# Fitting a minibinder to an SRPBCC protein

The surface this binder covers is largely hydrophobic, formed by strands, loops and a long helix, with charged residues along its rim. It belongs to an SRPBCC family protein from Acidimicrobiia, possibly one domain of a longer chain. All structures and binding effects described here are computed, not measured.

Target: MKVTWFSARNISLSTVPVPLEEIWTLITDPSTLASLTPLVRSIEASGSHWRWTLNGIEGLGLKVEPEFTERMEFTHQEQIVFAHDPPEGANERASVEGVYDFVPVGTHSTELKVDLTLAVNLPLPRLSRPAVESIMHTSMRLTGQRFASNLYTQLGLDPDDVDIAELPVPKR

Starting binder, with 80 residues and three helices: NKDDFAEEAFEFIKKLIDVLIEKLKDDTKSGEDKKEAEKLKKKAEKFLKSLFKEGFFPFGDKEVVEAILQGIIIIFSPFF

Here is the predicted structure of the unmutated complex.
């Protein structure tokens, strides 16, 4: 089966009106992080490796439940780095890479910068790359807004106050 | 019948995209984001129709359709 990797990168910046430690505690717990992402079934941590399982679907005589595995690197209350690192022999069709940077702003706020790259492995023609990656970019922006709204709710904030600025992505 | 499977797969994938984007619209607070989600739905449907028109789905056995379904779930799932 001929396959291509399609990718989209989003860099975002926001100031969250809570102390950094409150955000850190939620995001570094696999169970809590999974609850913030509505289409995620579970996150199972084994050492530094977190395996994501997405909600699946059945139809056409098929049962589909995507999984992907991320190696996590934590620098306490400064940075989270994660990269796709599948188990040997696994055929994972998603690759998520990213960096979260946390900077305190005064005593009651946190500046959060998220640099996220999603790649997906699809049996589609190379000529479809502009269309597929355009769809991926838009979906990343909308789902990022949804994640931030869920985070705000969990922090006791008004999800309508989410205000994310997109930053320019450096050219390759 | 290969033509029948291809048509069934097209309709199933279209419905899956509709369901995933409608969930995103229902959970989204702002009218601007709802409009953008509707534009995303139309863009995704247009792309899917172009694949079907190009005869991509006459080549689609279950393995190809399975891979496309995984990709759709991945693309429309929230990640950070």
């Amino acid at each position: 089966m001929k396959v291509t990797w399609f990718s989209a990168r989003n860099i975002s910046l926001s100031t969250v009106p809570v102390p950094l430690e409150e955000i850190w505690t939620l995001i570094t717990d696999p169970s809590t992080l999974a609850s913030l992402t509505p289409l995620v079934r579970s996150i199972e941590a084994s050492g530094s490796h977190w395996r994501w399982t997405l909600n699946g679907i059945e139809g056409l005589g098929l049962k589909v439940e995507p999984e992907f595995t991320e190696r996590m690197e934590f620098t306490h209350q400064e940075q989270i780095v994660f990269a796709h690192d599948p188990p040997e022999g696994a055929n994972e069709r998603a690759s998520v890479e990213g960096v979260y940077d946390f900077v305190p702003v005064g005593t009651h706020s946190t500046e959060l910068k998220v640099d996220l790259t999603l790649a997906v492995n699809l049996p589609l023609p190379r000529l479809s790359r502009p269309a597929v990656e355009s769809i991926m970019h838009t979906s990343m922006r909308l789902t990022g807004q949804r994640f931030a709204s869920n985070l705000y709710t969990q922090l006791g904030l008004d999800p309508d106050d989410v205000d994310i600025a997109e930053l320019p992505v450096p050219k390759r | 019948n290969k033509d029948d499977f291809a048509e069934e797969a097209f309709e199933f994938i279209k419905k899956l995209i509709d369901v995933l984007i409608e969930k995103l619209k229902d959970d989204t607070k702002s009218g601007e984001d709802k409009k953008e989600a509707e534009k995303l739905k139309k863009k995704a449907e247009k792309f899917l129709k172009s694949l079907f028109k190009e005869g991509f789905f006459p080549f689609g056995d279950k393995e190809v359709v399975e891979a496309i379904l995984q990709g759709i779930i991945i693309i429309f799932s929230p990640f950070f």

Each mutant is compared with the parent, the best design so far. Changes always refer to the binder.

## Phe79→Gly

Problem: What happens when the binder's tail loses this aromatic ring?

Solution: The mutant scores level with the parent and is set aside. Phe79 lies against the target's Trp52, Phe68, Val96 and Leu118, whereas glycine only grazes other residues. The binder's Phe80 picks up Phe68 and Val96, which may compensate.

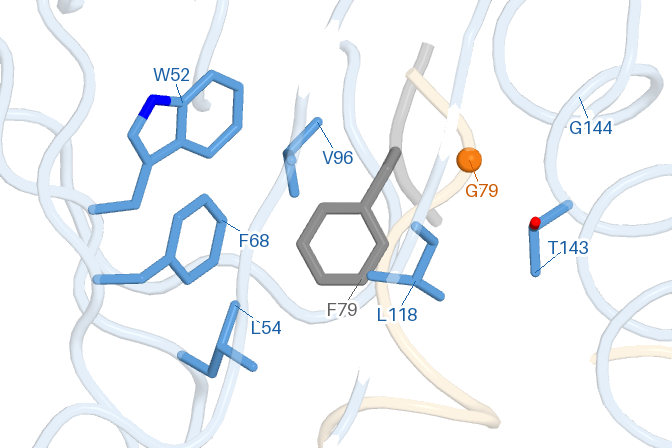
Phe79→Gly near the target's Trp52, Phe68 and Val96, with the old side chain gray, the new orange and target residues blue. Throughout, dashed lines are the polar contacts of just the one model drawn; the discussion ignores those that don't recur across predictions.

## Phe5→Tyr

Problem: Does a hydroxyl on this first-helix ring matter?

Solution: Predicted binding is about the same, so Phe5 stays. Both rings rest on the target's Leu60. Tyrosine adds a hydrogen bond to its backbone, perhaps worth little because water can satisfy the same groups.

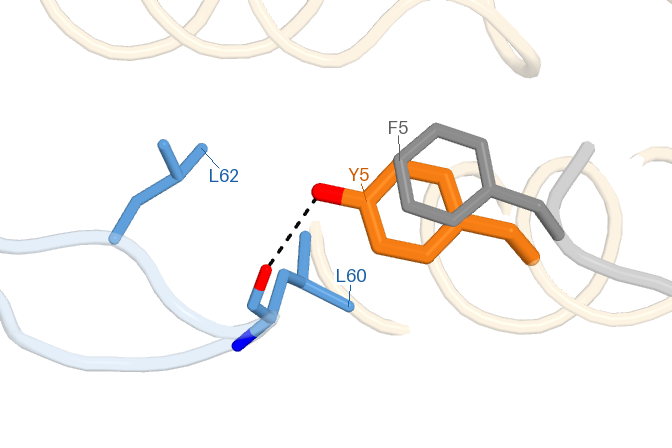
Phe5→Tyr beside the target's Leu60 and Leu62.

## Glu22→Asp + Asp27→Glu + Ile68→Met

Problem: How do two acid swaps in the first helix combine with methionine in the third?

Solution: The mutant outperforms the parent in silico and replaces it. Position 22 has no lasting target contact either way. Asp27 forms a salt bridge with the target's Arg146, while Glu27 lies against that arginine and makes a backbone hydrogen bond. Flexible Met68 meets the target's Leu124 where isoleucine met Pro123, and the binder's Phe57 now covers that proline. A better fit to this hydrophobic loop is plausible, but no change can be credited alone.

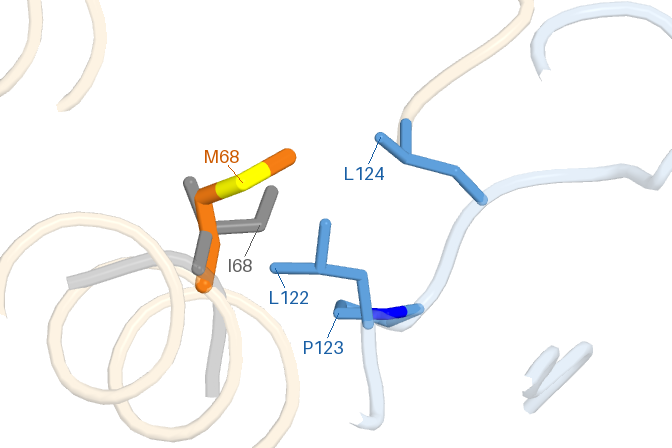
Ile68→Met beside the target's Leu122, Pro123 and Leu124.

## Leu40→Pro + Lys62→Glu + Gln70→His

Problem: What follows from a second-helix proline, plus a charge reversal and a ring in the third helix?

Solution: These changes are predicted to weaken binding and are dropped. Pro40 touches the target's Thr138 and Ser139 but loses leucine's contact with Ile135. Glu62 gives up lysine's hydrogen bond to the target's Gly61, while His70 keeps glutamine's partners. Proline disrupts helices, making it a suspect, though not an isolated one.

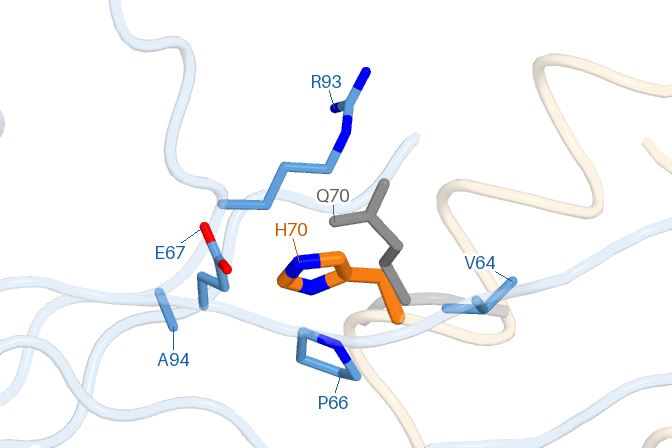
Gln70→His near the target's Val64, Pro66 and Arg93.

## Val64→Ser

Problem: How does a small polar residue fare at this third-helix position?

Solution: It scores above the parent, and Ser64 is carried forward. Serine touches the target's Met1 and Pro123, just as valine does. Elsewhere, the binder's Phe57 gains the target's Leu124 and Phe80 loses Leu33. These shifts do not clearly explain the gain.

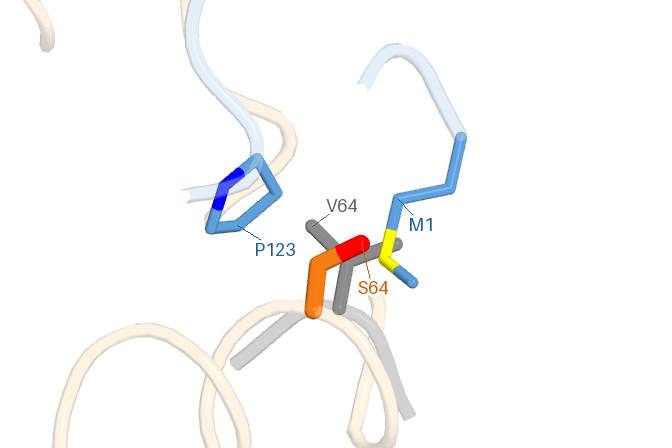
Val64→Ser beside the target's Met1 and Pro123.

## Glu8→Ala

Problem: What does trimming this first-helix acid do?

Solution: The mutant ties with the parent in silico, and Glu8 remains. Either side chain only brushes the target's Leu60, so there is probably little to gain or lose.

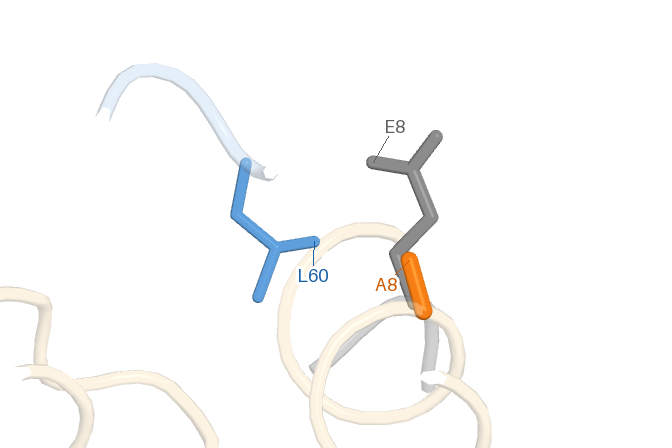
Glu8→Ala near the target's Leu60.

## Phe12→Leu + Lys29→His + Phe79→Gly

Problem: What if two rings go and a loop lysine becomes histidine?

Solution: Predicted binding holds steady, and the parent stays. Leu12 covers the same target residues as phenylalanine: Ile57, Gly59 and Leu60. His29 trades a salt bridge with the target's Asp160 for a hydrogen bond. Gly79 again gives up the aromatic contacts, suggesting that this ring is dispensable.

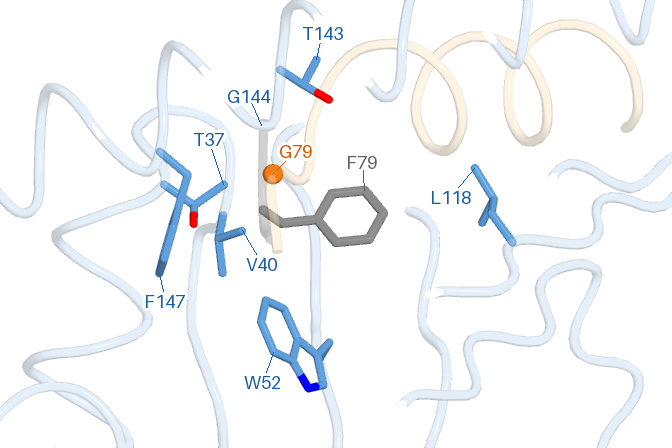
Phe79→Gly among the target's Thr37, Trp52, Thr143 and Phe147.

## Leu20→Asn + Leu24→Phe + Phe80→Met

Problem: How does the binder respond to replacing two first-helix leucines and its last residue?

Solution: It scores far below the parent, and the changes are discarded. Polar Asn20 loses leucine's contact with the target's Leu39, and the larger Phe24 meets Arg146 instead of Thr143. Phe80 sits in a target pocket of Trp52, Phe82, Val96, Tyr100 and Leu116, but Met80 here lies outside it, on Leu39. The first-helix changes may unsettle the whole arrangement, though the effects cannot be separated.

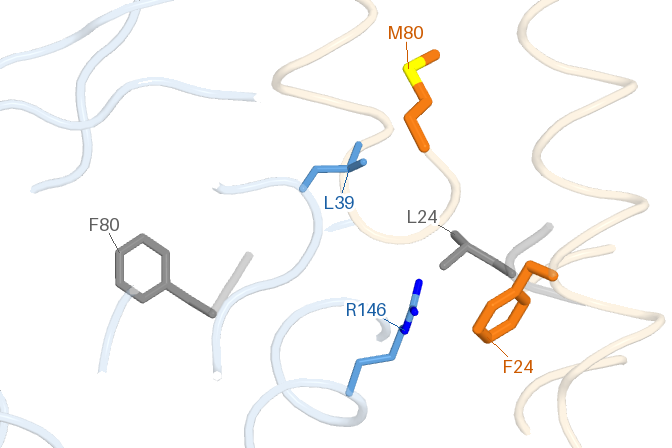
Phe80→Met and Leu24→Phe with the target's Leu39 and Arg146, the old binder overlaid on the new pose.

## Glu27→Asp + Lys29→Tyr + Gln70→Leu

Problem: What comes of a shorter acid, a loop tyrosine and a third-helix leucine?

Solution: The mutant scores about even and is not kept. The salt bridges to the target's Arg146 and Asp160 disappear. However, Tyr29 settles against the target's Leu142, Gln145 and Arg146, and the binder's Lys23 and Leu24 make backbone hydrogen bonds to Arg146, possibly offsetting the loss. Leu70 retains glutamine's contacts.

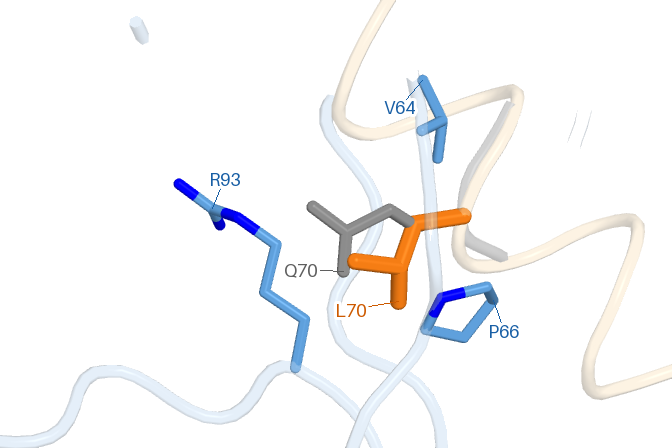
Gln70→Leu near the target's Val64, Pro66 and Arg93.

## Lys29→Arg

Problem: Does it matter which positive residue occupies this loop?

Solution: Binding is predicted to be much the same, so lysine stays. Arginine preserves the salt bridge with the target's Asp160 and also touches Pro159. With histidine and tyrosine tolerated in combinations, this position seems permissive.

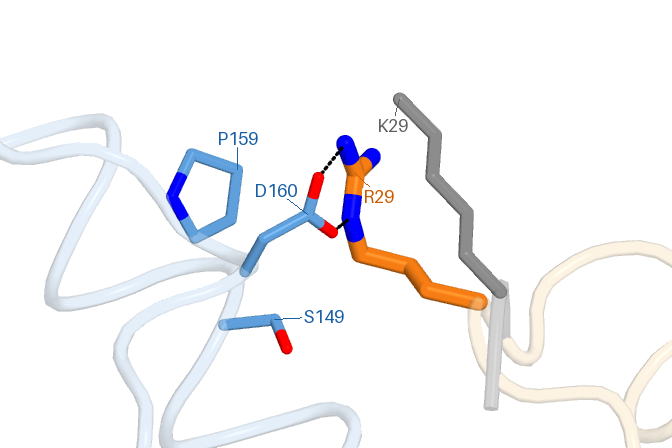
Lys29→Arg near the target's Ser149, Pro159 and Asp160.

## Lys62→Ile

Problem: How does a branched hydrophobic residue compare with this third-helix lysine?

Solution: The two score alike, leaving the parent in place. Isoleucine keeps contact with the target's Leu62 but loses Gly61. Lysine's hydrocarbon stem may already supply what that leucine needs.

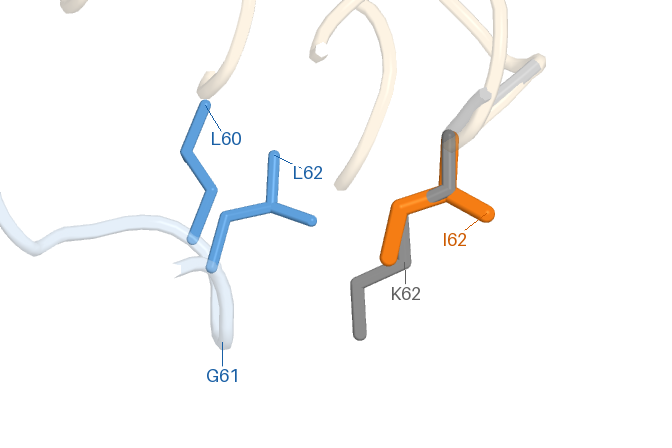
Lys62→Ile beside the target's Leu60, Gly61 and Leu62.

## Leu20→Glu + Glu36→Tyr + Phe80→Glu

Problem: What happens when acids replace two hydrophobic residues and tyrosine enters the second helix?

Solution: The mutant underperforms by a wide margin in silico and is dropped. Tyr36 gains a hydrogen bond to the target's Arg141, but neither new glutamate holds a target contact, leaving Leu39 and the aromatic pocket without their former partners. Burying a charge is costly, which probably explains that withdrawal, although neither acid is tested alone.

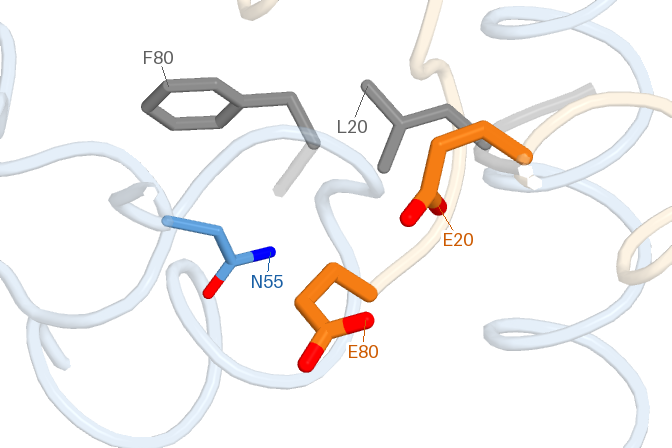
Phe80→Glu and Leu20→Glu with the target's Asn55, the old binder overlaid on the new pose.

## Phe5→Tyr + Leu40→Arg + Ala67→Ile

Problem: What does a larger side chain in each helix do?

Solution: The combination is predicted to weaken binding greatly and is not adopted. Tyr5 repeats its hydrogen bond and was neutral alone, so suspicion falls on the others. Arg40 loses the target's Ile135 and brings positive charge near Arg141. Ile67 adds the target's Met1 and Val3 to alanine's Arg93 and Pro123, yet may crowd the site, since the binder's Phe57 loses Pro123 and Leu124.

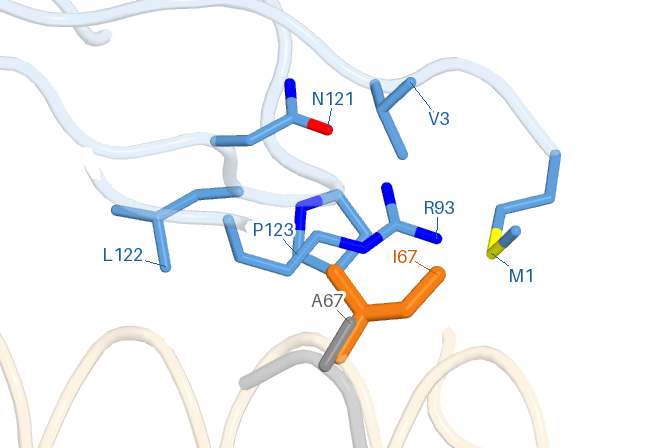
Ala67→Ile among the target's Met1, Val3, Arg93 and Pro123.

## Asp33→Tyr + Leu40→Asn + Phe47→His

Problem: How do three changes along the second helix affect its fit to the target's long helix?

Solution: The mutant falls far below the parent in silico, so none is kept. Tyr33 loses the salt bridge with the target's Arg141. Asn40 forms hydrogen bonds to the target's Ser134 and Thr138, and His47 to Ser128, but histidine gives up phenylalanine's contacts with Leu124, Val132 and Ile135. The new bonds probably cannot repay the lost hydrophobic cover, though each change's share is unknown.

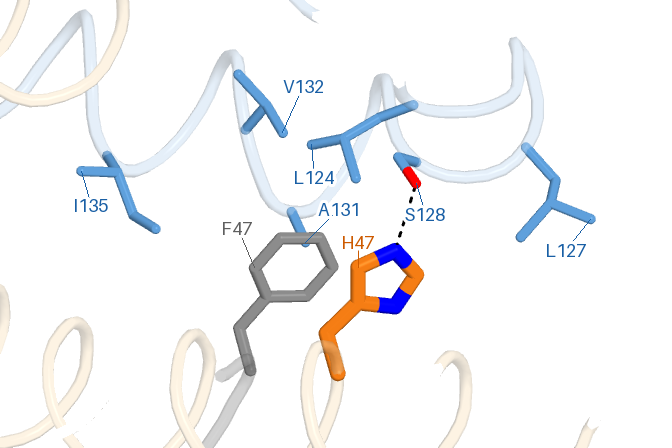
Phe47→His near the target's Leu124, Ser128, Val132 and Ile135.

## Glu36→Arg

Problem: What does reversing this second-helix charge do?

Solution: Predicted binding hardly moves, and Glu36 stays. Arginine keeps contact with the target's Leu142, loses Thr138 and approaches the like-charged Arg141. Water may screen the repulsion at this rim, so charge alone may not explain the earlier Arg40 mutant.

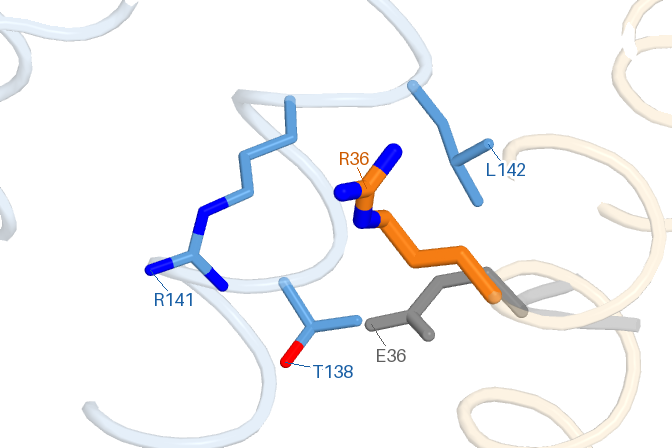
Glu36→Arg beside the target's Thr138, Arg141 and Leu142.

## Asp33→Asn

Problem: What if this second-helix acid becomes a neutral amide?

Solution: The mutant matches the parent in silico and does not replace it. Asparagine exchanges the salt bridge with the target's Arg141 for a hydrogen bond to Gln145. Losing that bridge therefore seems unlikely to account for the Tyr33 mutant's decline.

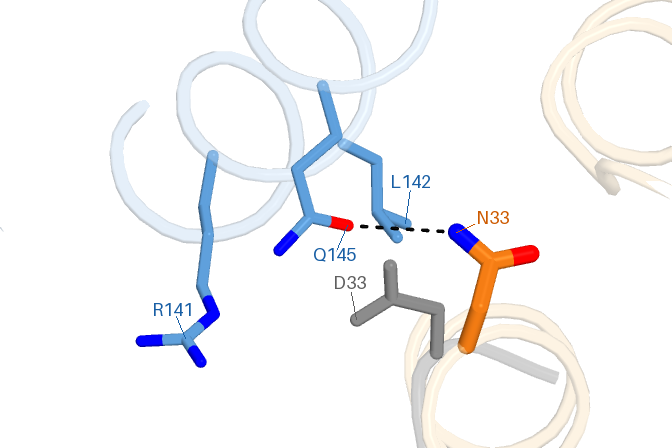
Asp33→Asn near the target's Arg141, Leu142 and Gln145.

## Phe80→Met

Problem: How does methionine fare at the binder's end when nothing else changes?

Solution: It scores on a par with the parent, which is retained. Methionine loses several of the ring's contacts but stays in the pocket, touching the target's Leu116 and making a backbone hydrogen bond to Tyr100. The earlier large loss with Met80 thus probably depends on the accompanying changes at positions 20 and 24.

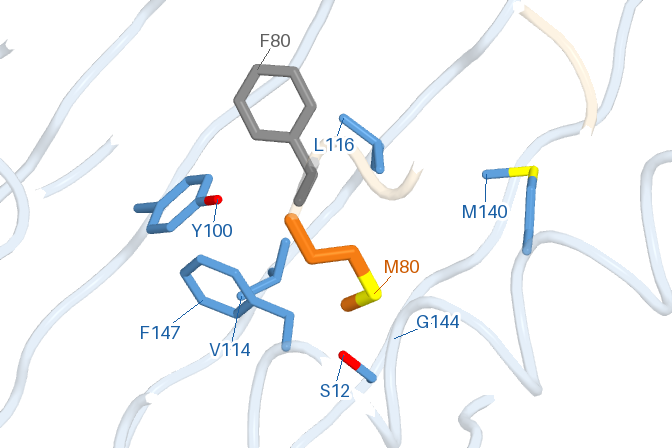
Phe80→Met among the target's Tyr100, Leu116 and Phe147.

## What the predictions favor

The best design carries Glu22→Asp + Asp27→Glu + Val64→Ser + Ile68→Met. It scores above the start, and its interface is modelled with confidence.

Final binder: NKDDFAEEAFEFIKKLIDVLIDKLKDETKSGEDKKEAEKLKKKAEKFLKSLFKEGFFPFGDKESVEAMLQGIIIIFSPFF

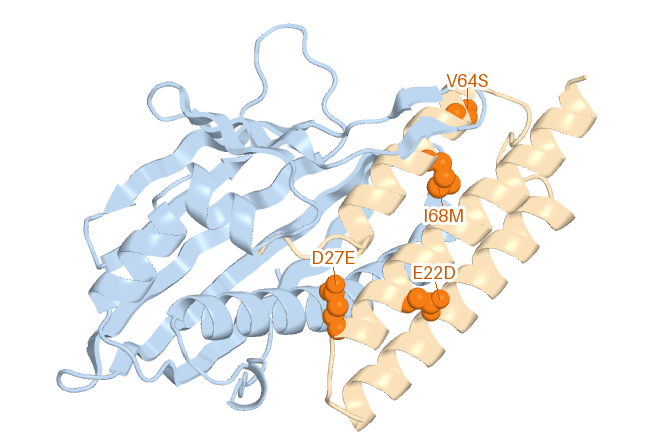
The final complex, with the target pale blue, the binder pale orange and side chains that differ from the start as orange spheres.

The predictions favor keeping hydrophobic cover: the binder's Leu20 on the target's Leu39, and its Leu40 and Phe47 along the target's long helix around Ile135. Every mutant altering these positions scores lower, although each includes other changes. The binder's Ile73, Ile74 and Ile75 also make hydrophobic contacts, but their importance is untested.

The aromatic pocket accepts phenylalanine or methionine at binder position 80, while position 79 can do without its ring. Near the target's Pro123 and Leu124, the favored arrangement has small residues at binder positions 64 and 67 and methionine at 68, with only Ser64 tested alone. Binder positions 29, 33, 36 and 62 tolerate varied side chains, and their individual charges appear optional.

The models argue against proline in the second helix, charge in the pocket, and polar residues at binder positions 20, 40 and 47, even when they bring new hydrogen bonds.